Fitting a nanobody to a nonpolar site on a sugar epimerase

A site made of nonpolar side chains and stretches of backbone poses a twofold problem: a binder must cover the oily surface closely without stranding polar groups away from water. Here the site is a set of strands and loops on dTDP-4-dehydrorhamnose 3,5-epimerase from Hungatella, and the binder is a nanobody. All structures and changes in binding described are computed, not measured.

Target sequence: MGGFKFEQCGNIEGLYLVEPQVFSDERGYNLEAYHAGSFRDAGLDMVFVQDNLSMSAKGTLRGMHFQKNYQQGKLVCVVSGEVFDAVVDIRDGSRTYGQWFGTVLSAETKNMLYVPEGFAHGFLVLSDTAVFMVS

Starting nanobody: EVQLQASGGGLVQAGGSLRLSCAASRSLSSFIVVGWYRQAPGKQRELVASIFLFDFTVYPDSVKGRFAISRDNAENTVYLQMNSLKPEDTAVYYCNTQTLTHRQFWGQGTQVTVSS

Predicted complex (target, then binder):
């Protein structure tokens, strides 16, 4: 099941759109939301130690959040609903310092965003509710 | 069709202050980010300050602590307060807006000249 696609977001080094492989039939779907071997093969060698899941109402605007301490990359996906997800590169010395990227993440498209350390992150809920997971 | 009107530039002595204004033809809530960029002769355009719809602000080290970006949603205007100006701040200053779909709009530049 190593069918992940990784696409760098513009010219921002280390920031990736991630598309999992989805197996569907008339009863539903199945996918791997994360696979350590597949991510390592793509050059993303991390250990996620906590998954946060939240539900927010339409129009909720959260963030942007940045933590200097205990930083590591994050994998962001939408389990239900749809958000506009935005990140800003605030890595010291980055060639793309101050640049941002944003896209719609949704349960329907199943696209995810890998955000390296040193970014501020926020989202805007577009659907009536959205369930948002960060690993 | 977004029109941006930048104003407030001028000549000022080092250590002085200026306040730039950028008036937008649409509600500021239409944009994920509004920012100020500057370009000195022979140099690349660089970010000076930005303010996101999330109220998150970004400043490069060269202006951090001296410049402050703010917005007035009722007037559809973004301001750049520039304090403790230095000769190296001399440049044409441009405002820029970006939508959720990454569409960019640029205003006309306003010249800032800081004399020693």
């Amino acid at each position: 099941m190593g069918g992940f696609k990784f696409e760098q977001c513009g010219n921002i080094e280390g920031l990736y759109l991630v598309e999992p492989q989805v197996f569907s039939d008339e009863r539903g779907y199945n996918l791997e939301a994360y696979h350590a071997g597949s991510f390592r093969d793509a050059g993303l060698d991390m250990v996620f130690v906590q998954d946060n899941l939240s539900m927010s109402a339409k129009g909720t605007l959260r963030g942007m959040h940045f933590q200097k301490n205990y930083q590591q990359g994050k994998l962001v996906c939408v389990v239900s609903g749809e958000v506009f997800d935005a990140v800003v590169d605030i890595r010291d010395g980055s060639r793309t310092y101050g640049q941002w990227f944003g896209t719609v993440l949704s349960a329907e498209t199943k696209n995810m965003l890998y955000v390296p350390e040193g970014f501020a992150h926020g989202f805007l809920v577009l659907s009536d509710t959205a369930v948002f997971m960060v690993s | 069709e977004v029109q941006l009107q930048a104003s407030g530039g001028g000549l000022v002595q080092a250590g002085g202050s200026l306040r730039l204004s950028c008036a937008a033809s649409r509600s500021l809530s239409s944009f994920i980010v509004v920012g100020w960029y500057r370009q000195a002769p022979g140099k690349q355009r660089e970010l000076v300050a930005s303010i996101f719809l999330f109220d998150f602000t970004v400043y490069p080290d060269s202006v951090k602590g001296r410049f402050a970006i703010s917005r007035d949603n009722a007037e559809n205007t973004v301001y750049l307060q520039m304090n403790s100006l230095k000769p190296e701040d001399t440049a044409v200053y441009y405002c820029n807006t970006q939508t959720l779909t990454h569409r960019q709009f640029w205003g006309q530049g306003t010249q800032v000249t800081v004399s020693s």

Residues are numbered sequentially along each chain, not by an antibody scheme. The nanobody approaches with CDR1 (positions 32 and 33), CDR2 (52 to 59) and CDR3 (98 to 102). Each candidate is made from, and compared with, the incumbent, the best design so far.

The first candidate carries F56W in CDR2, where the phenylalanine rests against the target's Met64, Ile90 and Ala120. The substitution severely compromises predicted affinity. The pose shifts, and the tryptophan lands among the target's Leu61, Phe84, Ala86 and Gly122 to Leu124, largely the territory of the binder's Phe54. The larger ring probably cannot fit the original seat.

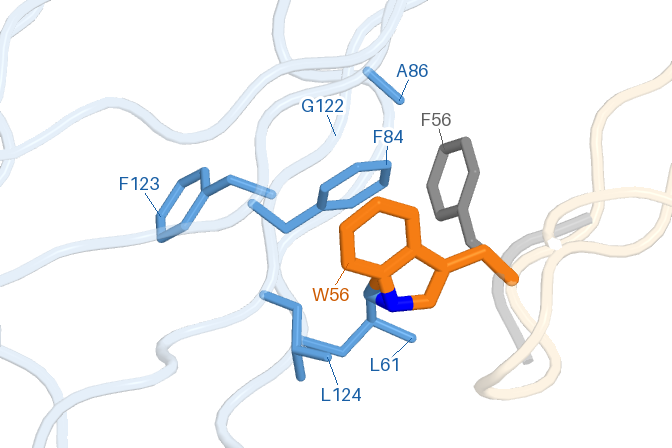
F56W near target Leu61, Phe84 and Phe123, with the old binder laid onto the new pose, the old side chain gray, the new one orange and target residues blue. Only one of the repeated predictions is pictured each time, with dashes for its possible hydrogen bonds; some don't hold up in repeat predictions, and the text doesn't count them.

Q98E alters a CDR3 glutamine that lies against the target's Trp100 and hydrogen-bonds to it. The predicted effect on binding is detrimental. Glutamate keeps both interactions, but the binder's His102 loses its hydrogen bond to the backbone of target Gly102. A charge may be harder to accommodate here than a neutral amide.

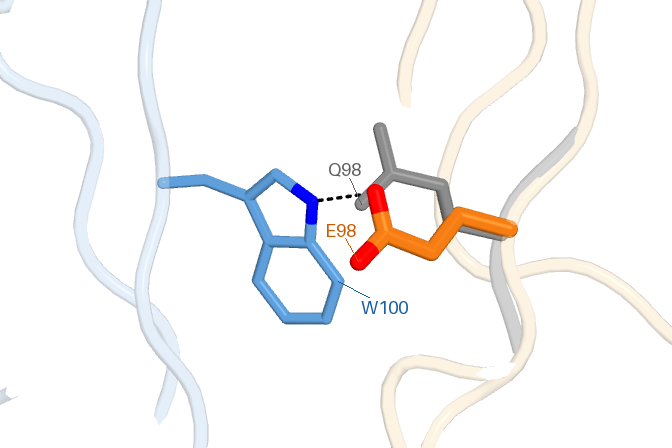
Q98E beside the target's Trp100.

I32L rearranges a CDR1 side chain that touches the target's Phe84 and Trp100. The model suggests that affinity ends up lower. Leucine reaches only Trp100, and the binder's Phe54 loses several contacts. Since the two residues are isomers, shape is the likely cause.

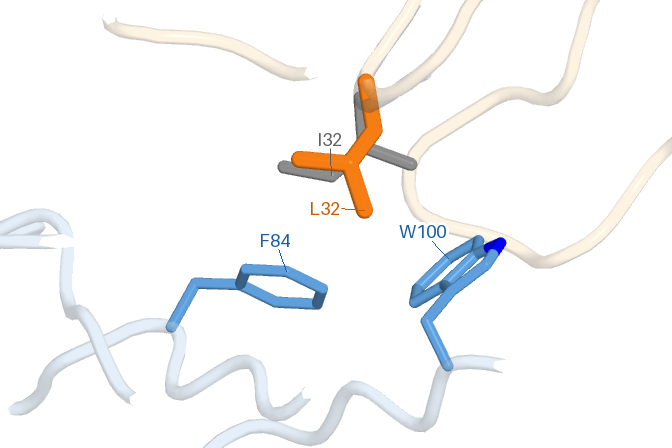
I32L with the target's Phe84 and Trp100.

The next candidate combines F52V, F56H and V58L in CDR2. Phe52 meets the target's Met64, Val88 and Trp100, Phe56 sits by Met64, Ile90 and Ala120, and Val58 touches Tyr97. The prediction reads as a large loss in affinity. No reliable pose emerges; removing two phenyl rings could explain this, but the substitutions cannot be judged separately.

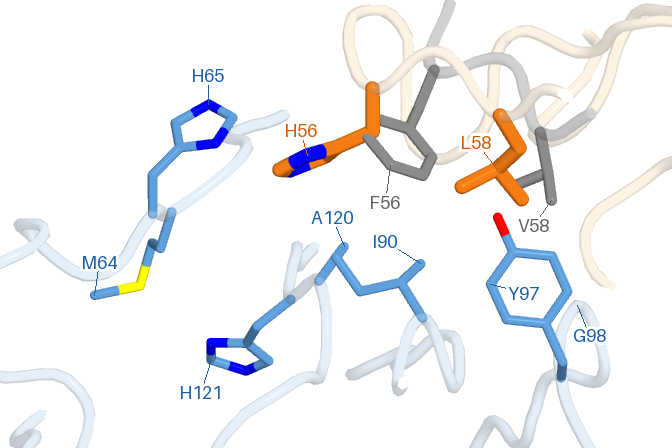
F56H and V58L near the target's Met64, Ile90, Tyr97 and Ala120.

V58R replaces only the valine against the target's Tyr97. This variant's predicted grip is much looser. The model cannot place it with confidence, perhaps because a long, charged chain suits a small nonpolar contact poorly.

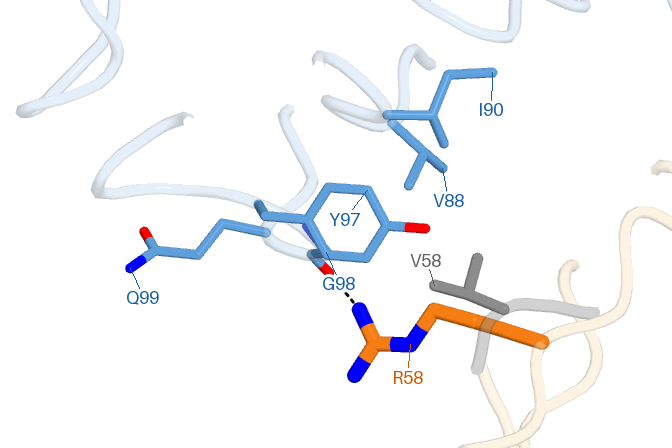
V58R near the target's Val88, Ile90 and Tyr97.

T99L changes a CDR3 threonine that only grazes the target's Trp100. The substitution compromises predicted affinity. Leucine finds no consistent partner on the target, and the contacts do not explain the loss.

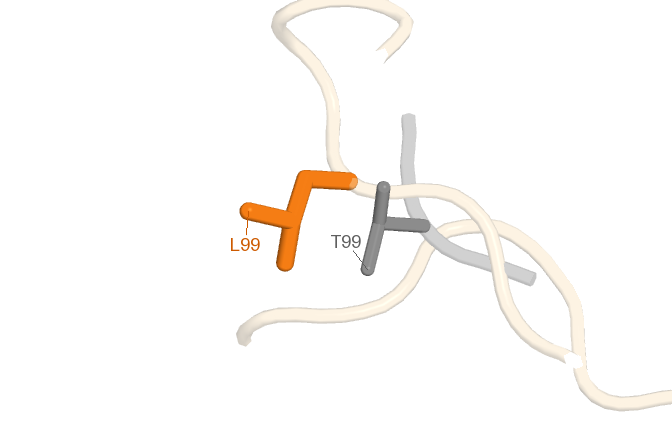
T99L, with no target residue close enough to draw.

I32A, F52Y and T99S come together, altering the isoleucine on the target's Phe84 and Trp100, the ring on Met64, Val88 and Trp100, and the peripheral threonine. Their computed effect on binding is unfavorable. Alanine no longer reaches Phe84, tyrosine gives up Met64 while hydrogen-bonding to the backbone of target Gly98, and serine stays marginal. The new bond apparently does not repay the lost packing.

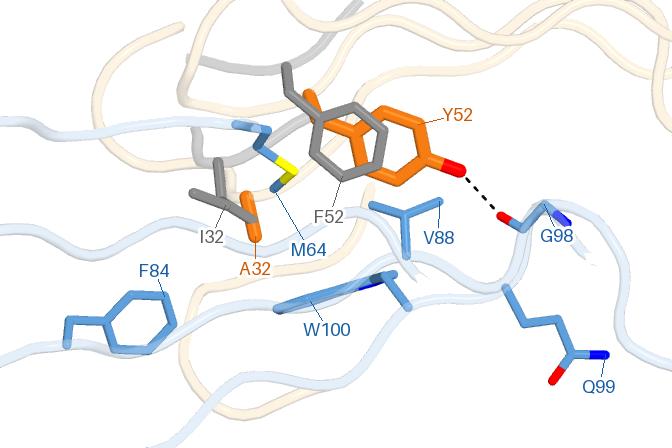
F52Y and I32A near the target's Met64, Phe84, Gly98 and Trp100.

Q98G removes the side chain that packs and hydrogen-bonds with the target's Trp100. The model suggests far lower affinity. It finds no trustworthy pose, plausibly because glycine both forfeits that contact and loosens CDR3.

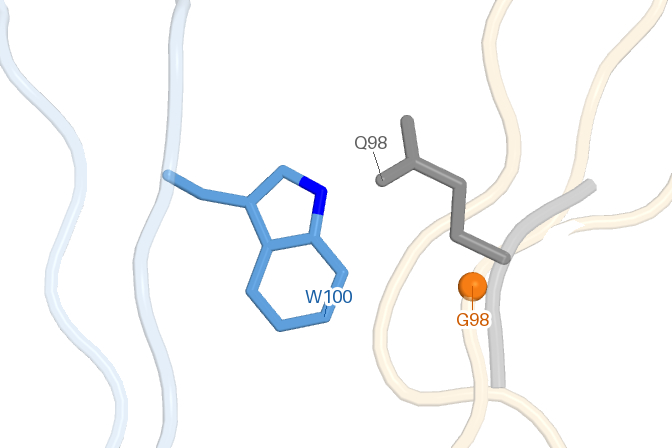
Q98G beside the target's Trp100.

Another candidate joins F52N, F54M and L100I. Phe52 touches the target's Met64, Val88 and Trp100; Phe54 nestles among Leu61 to Met64, Ala86, Gly122 and Phe123; and the binder's Leu100 touches Phe84. A large loss in affinity is expected. The complex has no dependable pose, and although two central rings are gone, no single substitution can be blamed.

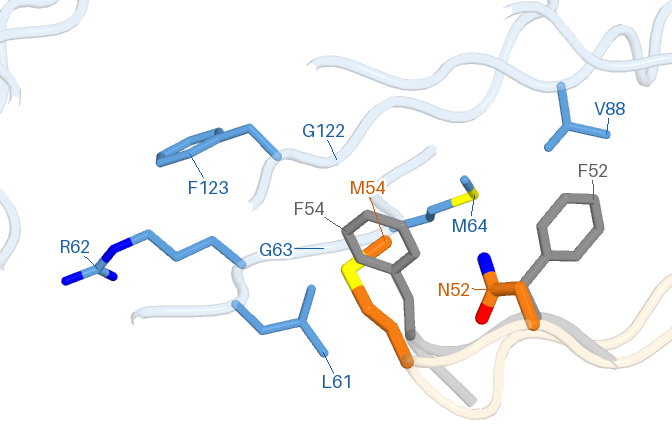
F54M and F52N near the target's Leu61, Met64, Val88 and Phe123, with the variant laid onto the earlier design's pose.

L53R, Y59K and H102N are also tried as a group. Leu53 brushes the target's Leu61, Tyr59 makes a backbone hydrogen bond to Tyr97, and His102 lies on Trp100 and Phe101 while bonding to the Gly102 backbone. The modelled grip is much looser. All three replacements make only glancing contact and both hydrogen bonds disappear, which together probably accounts for the result.

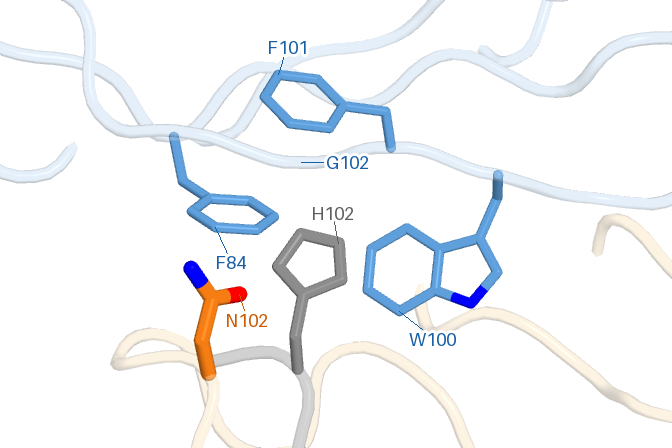
H102N near the target's Trp100, Phe101 and Gly102.

L53T changes just the leucine that brushes the target's Leu61. It reduces predicted affinity. Threonine makes no lasting contact, and the neighboring Phe54 loses target Arg62, so even a light nonpolar touch may help seat this loop.

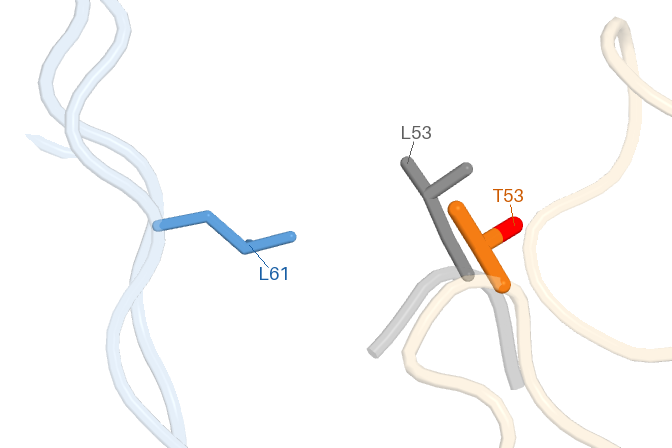
L53T beside the target's Leu61.

The following candidate carries I32V, L53Q and L100F, at positions that touch the target's Phe84 and Trp100, Leu61, and Phe84, respectively. The predicted effect on binding is favorable, and it becomes the incumbent. Valine meets the target's Met64 and Trp100, glutamine skims Gly63, Met64 and Phe66, and phenylalanine spans Met64, Phe84 and Leu124. That broader coverage may help, though the credit cannot be divided.

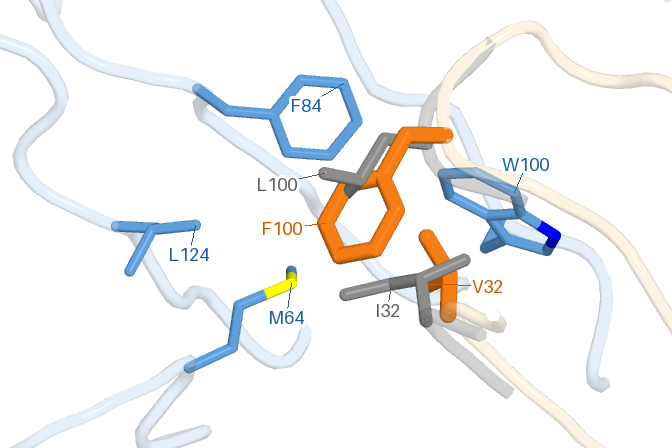
I32V and L100F with the target's Met64, Phe84, Trp100 and Leu124.

F56W is tried on this new background, where Phe56 touches the target's Phe66, Lys68, Val88 and Ala120. The model suggests much lower affinity. Again the pose shifts and tryptophan moves toward the target's Leu61, Ala86 and Phe123, reinforcing the inference that it is too bulky for this position.

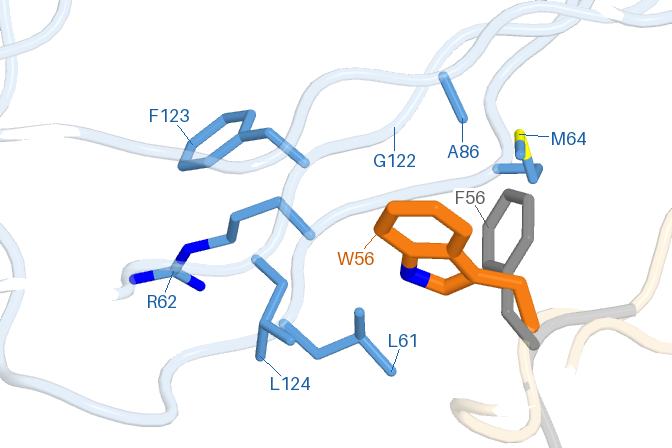
F56W near the target's Leu61, Ala86 and Phe123, with the old binder laid onto the new pose.

F52L, F56L and H102L replace three rings: Phe52 on the target's Phe66, Val88 and Trp100, Phe56 beside it, and His102 on Trp100, Phe101 and Gly102. The prediction points to a large loss in affinity. No convincing pose is found, suggesting that nonpolar character alone cannot stand in for this set of flat side chains.

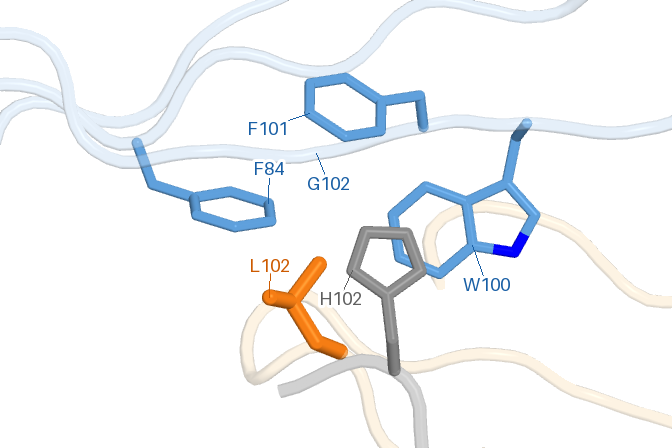
H102L near the target's Trp100, Phe101 and Gly102.

T99Y puts a ring where threonine grazes the target's Trp100. The predicted grip is far looser. Tyrosine makes no closer contact, while CDR2 contacts rearrange and the binder's Asp61 comes near the target's like-charged Asp92. As with leucine here, added bulk may act indirectly, by disturbing CDR3.

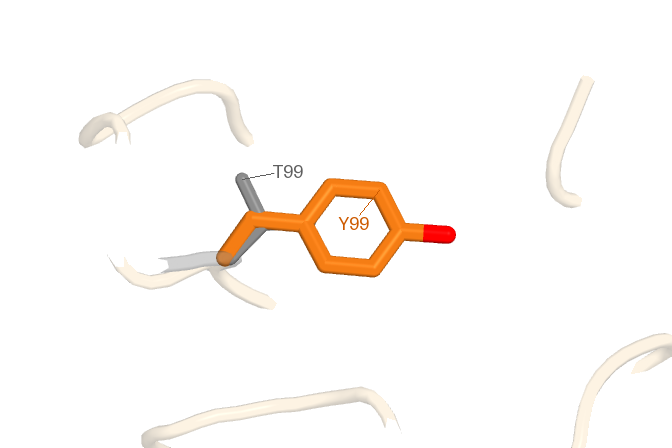
T99Y, with no target residue near enough to be shown.

Q53L exchanges the glutamine skimming the target's Gly63, Met64 and Phe66 for the original leucine. It boosts predicted affinity, and this candidate becomes the incumbent, retaining I32V and L100F. Leucine packs against target Leu61, and the binder's Phe54 regains Ala86 and Gly122. The earlier gain thus seems to have come despite the glutamine.

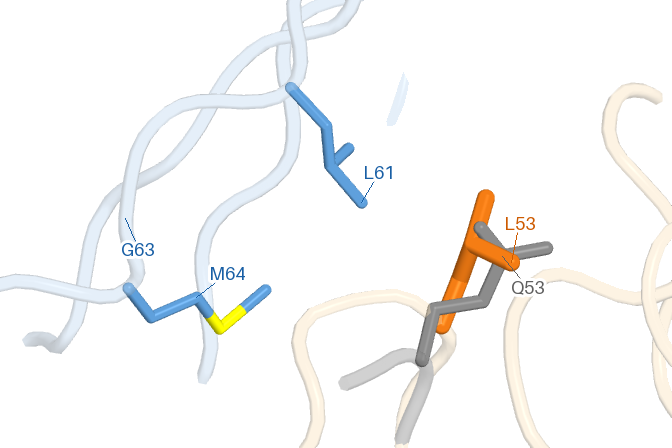
Q53L with the target's Leu61, Gly63 and Met64.

F54W enlarges the ring lodged among the target's Leu61 to Met64, Ala86, Gly122 and Phe123. The computed effect on binding is favorable, and the substitution joins the incumbent. Tryptophan keeps those contacts, adds Phe84, and hydrogen-bonds to the backbone at Arg62 and Phe123. This pocket, lined partly by glycines, apparently has room for an indole and backbone partners for its NH.

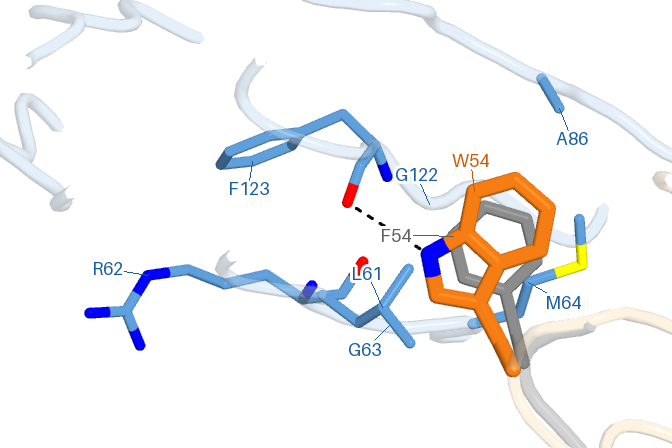
F54W among the target's Leu61 to Met64, Ala86, Gly122 and Phe123.

L53I moves the branch of the side chain resting on the target's Leu61. The model leaves affinity about where it was, and the incumbent stands. Isoleucine keeps the contact, so nonpolar bulk probably matters more here than exact shape.

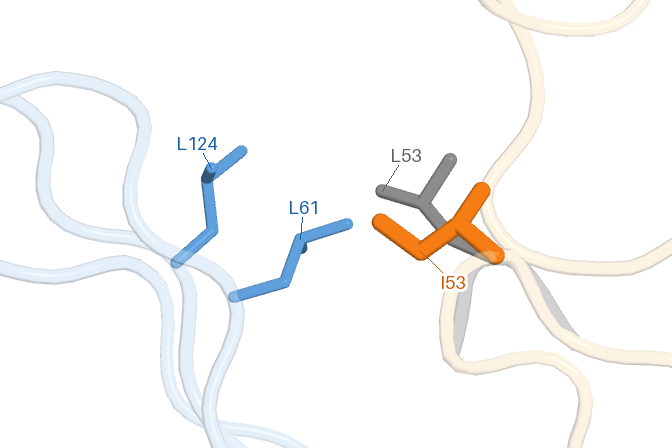
L53I near the target's Leu61 and Leu124.

The best design carries I32V, F54W and L100F. It has a confidently modelled interface and is predicted to bind far better than the starting nanobody.

Final nanobody: EVQLQASGGGLVQAGGSLRLSCAASRSLSSFVVVGWYRQAPGKQRELVASIFLWDFTVYPDSVKGRFAISRDNAENTVYLQMNSLKPEDTAVYYCNTQTFTHRQFWGQGTQVTVSS

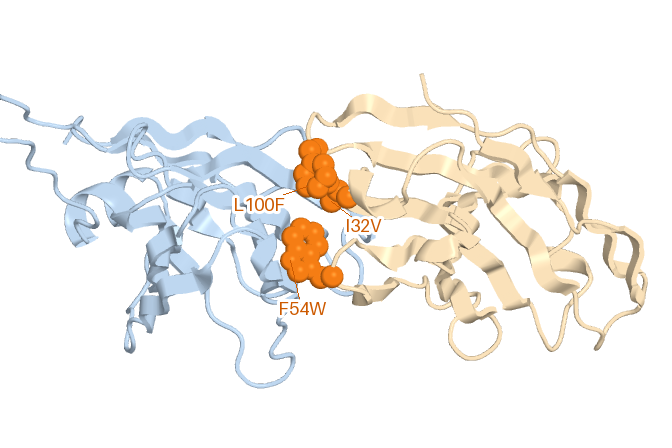
The final complex, with the target pale blue, the binder pale orange and side chains that differ from the start as orange spheres.

For this target, the predictions favor an aromatic CDR2 core: tryptophan at binder position 54, in the pocket between target Arg62 and Phe123, flanked by phenylalanines at 52 and 56, with leucine or isoleucine at 53 against target Leu61. Around the target's Trp100, they favor a neutral glutamine at 98 and retain Val33 and His102. Valine at 32 and phenylalanine at 100, supported only as a pair, cover the target's Phe84, while Val58 and the backbone of Tyr59 hold its Tyr97. They disfavor tryptophan at 56, leucine at 32, polar residues at 53, arginine at 58, glutamate or glycine at 98, bulky residues at 99, and replacing several interface rings at once.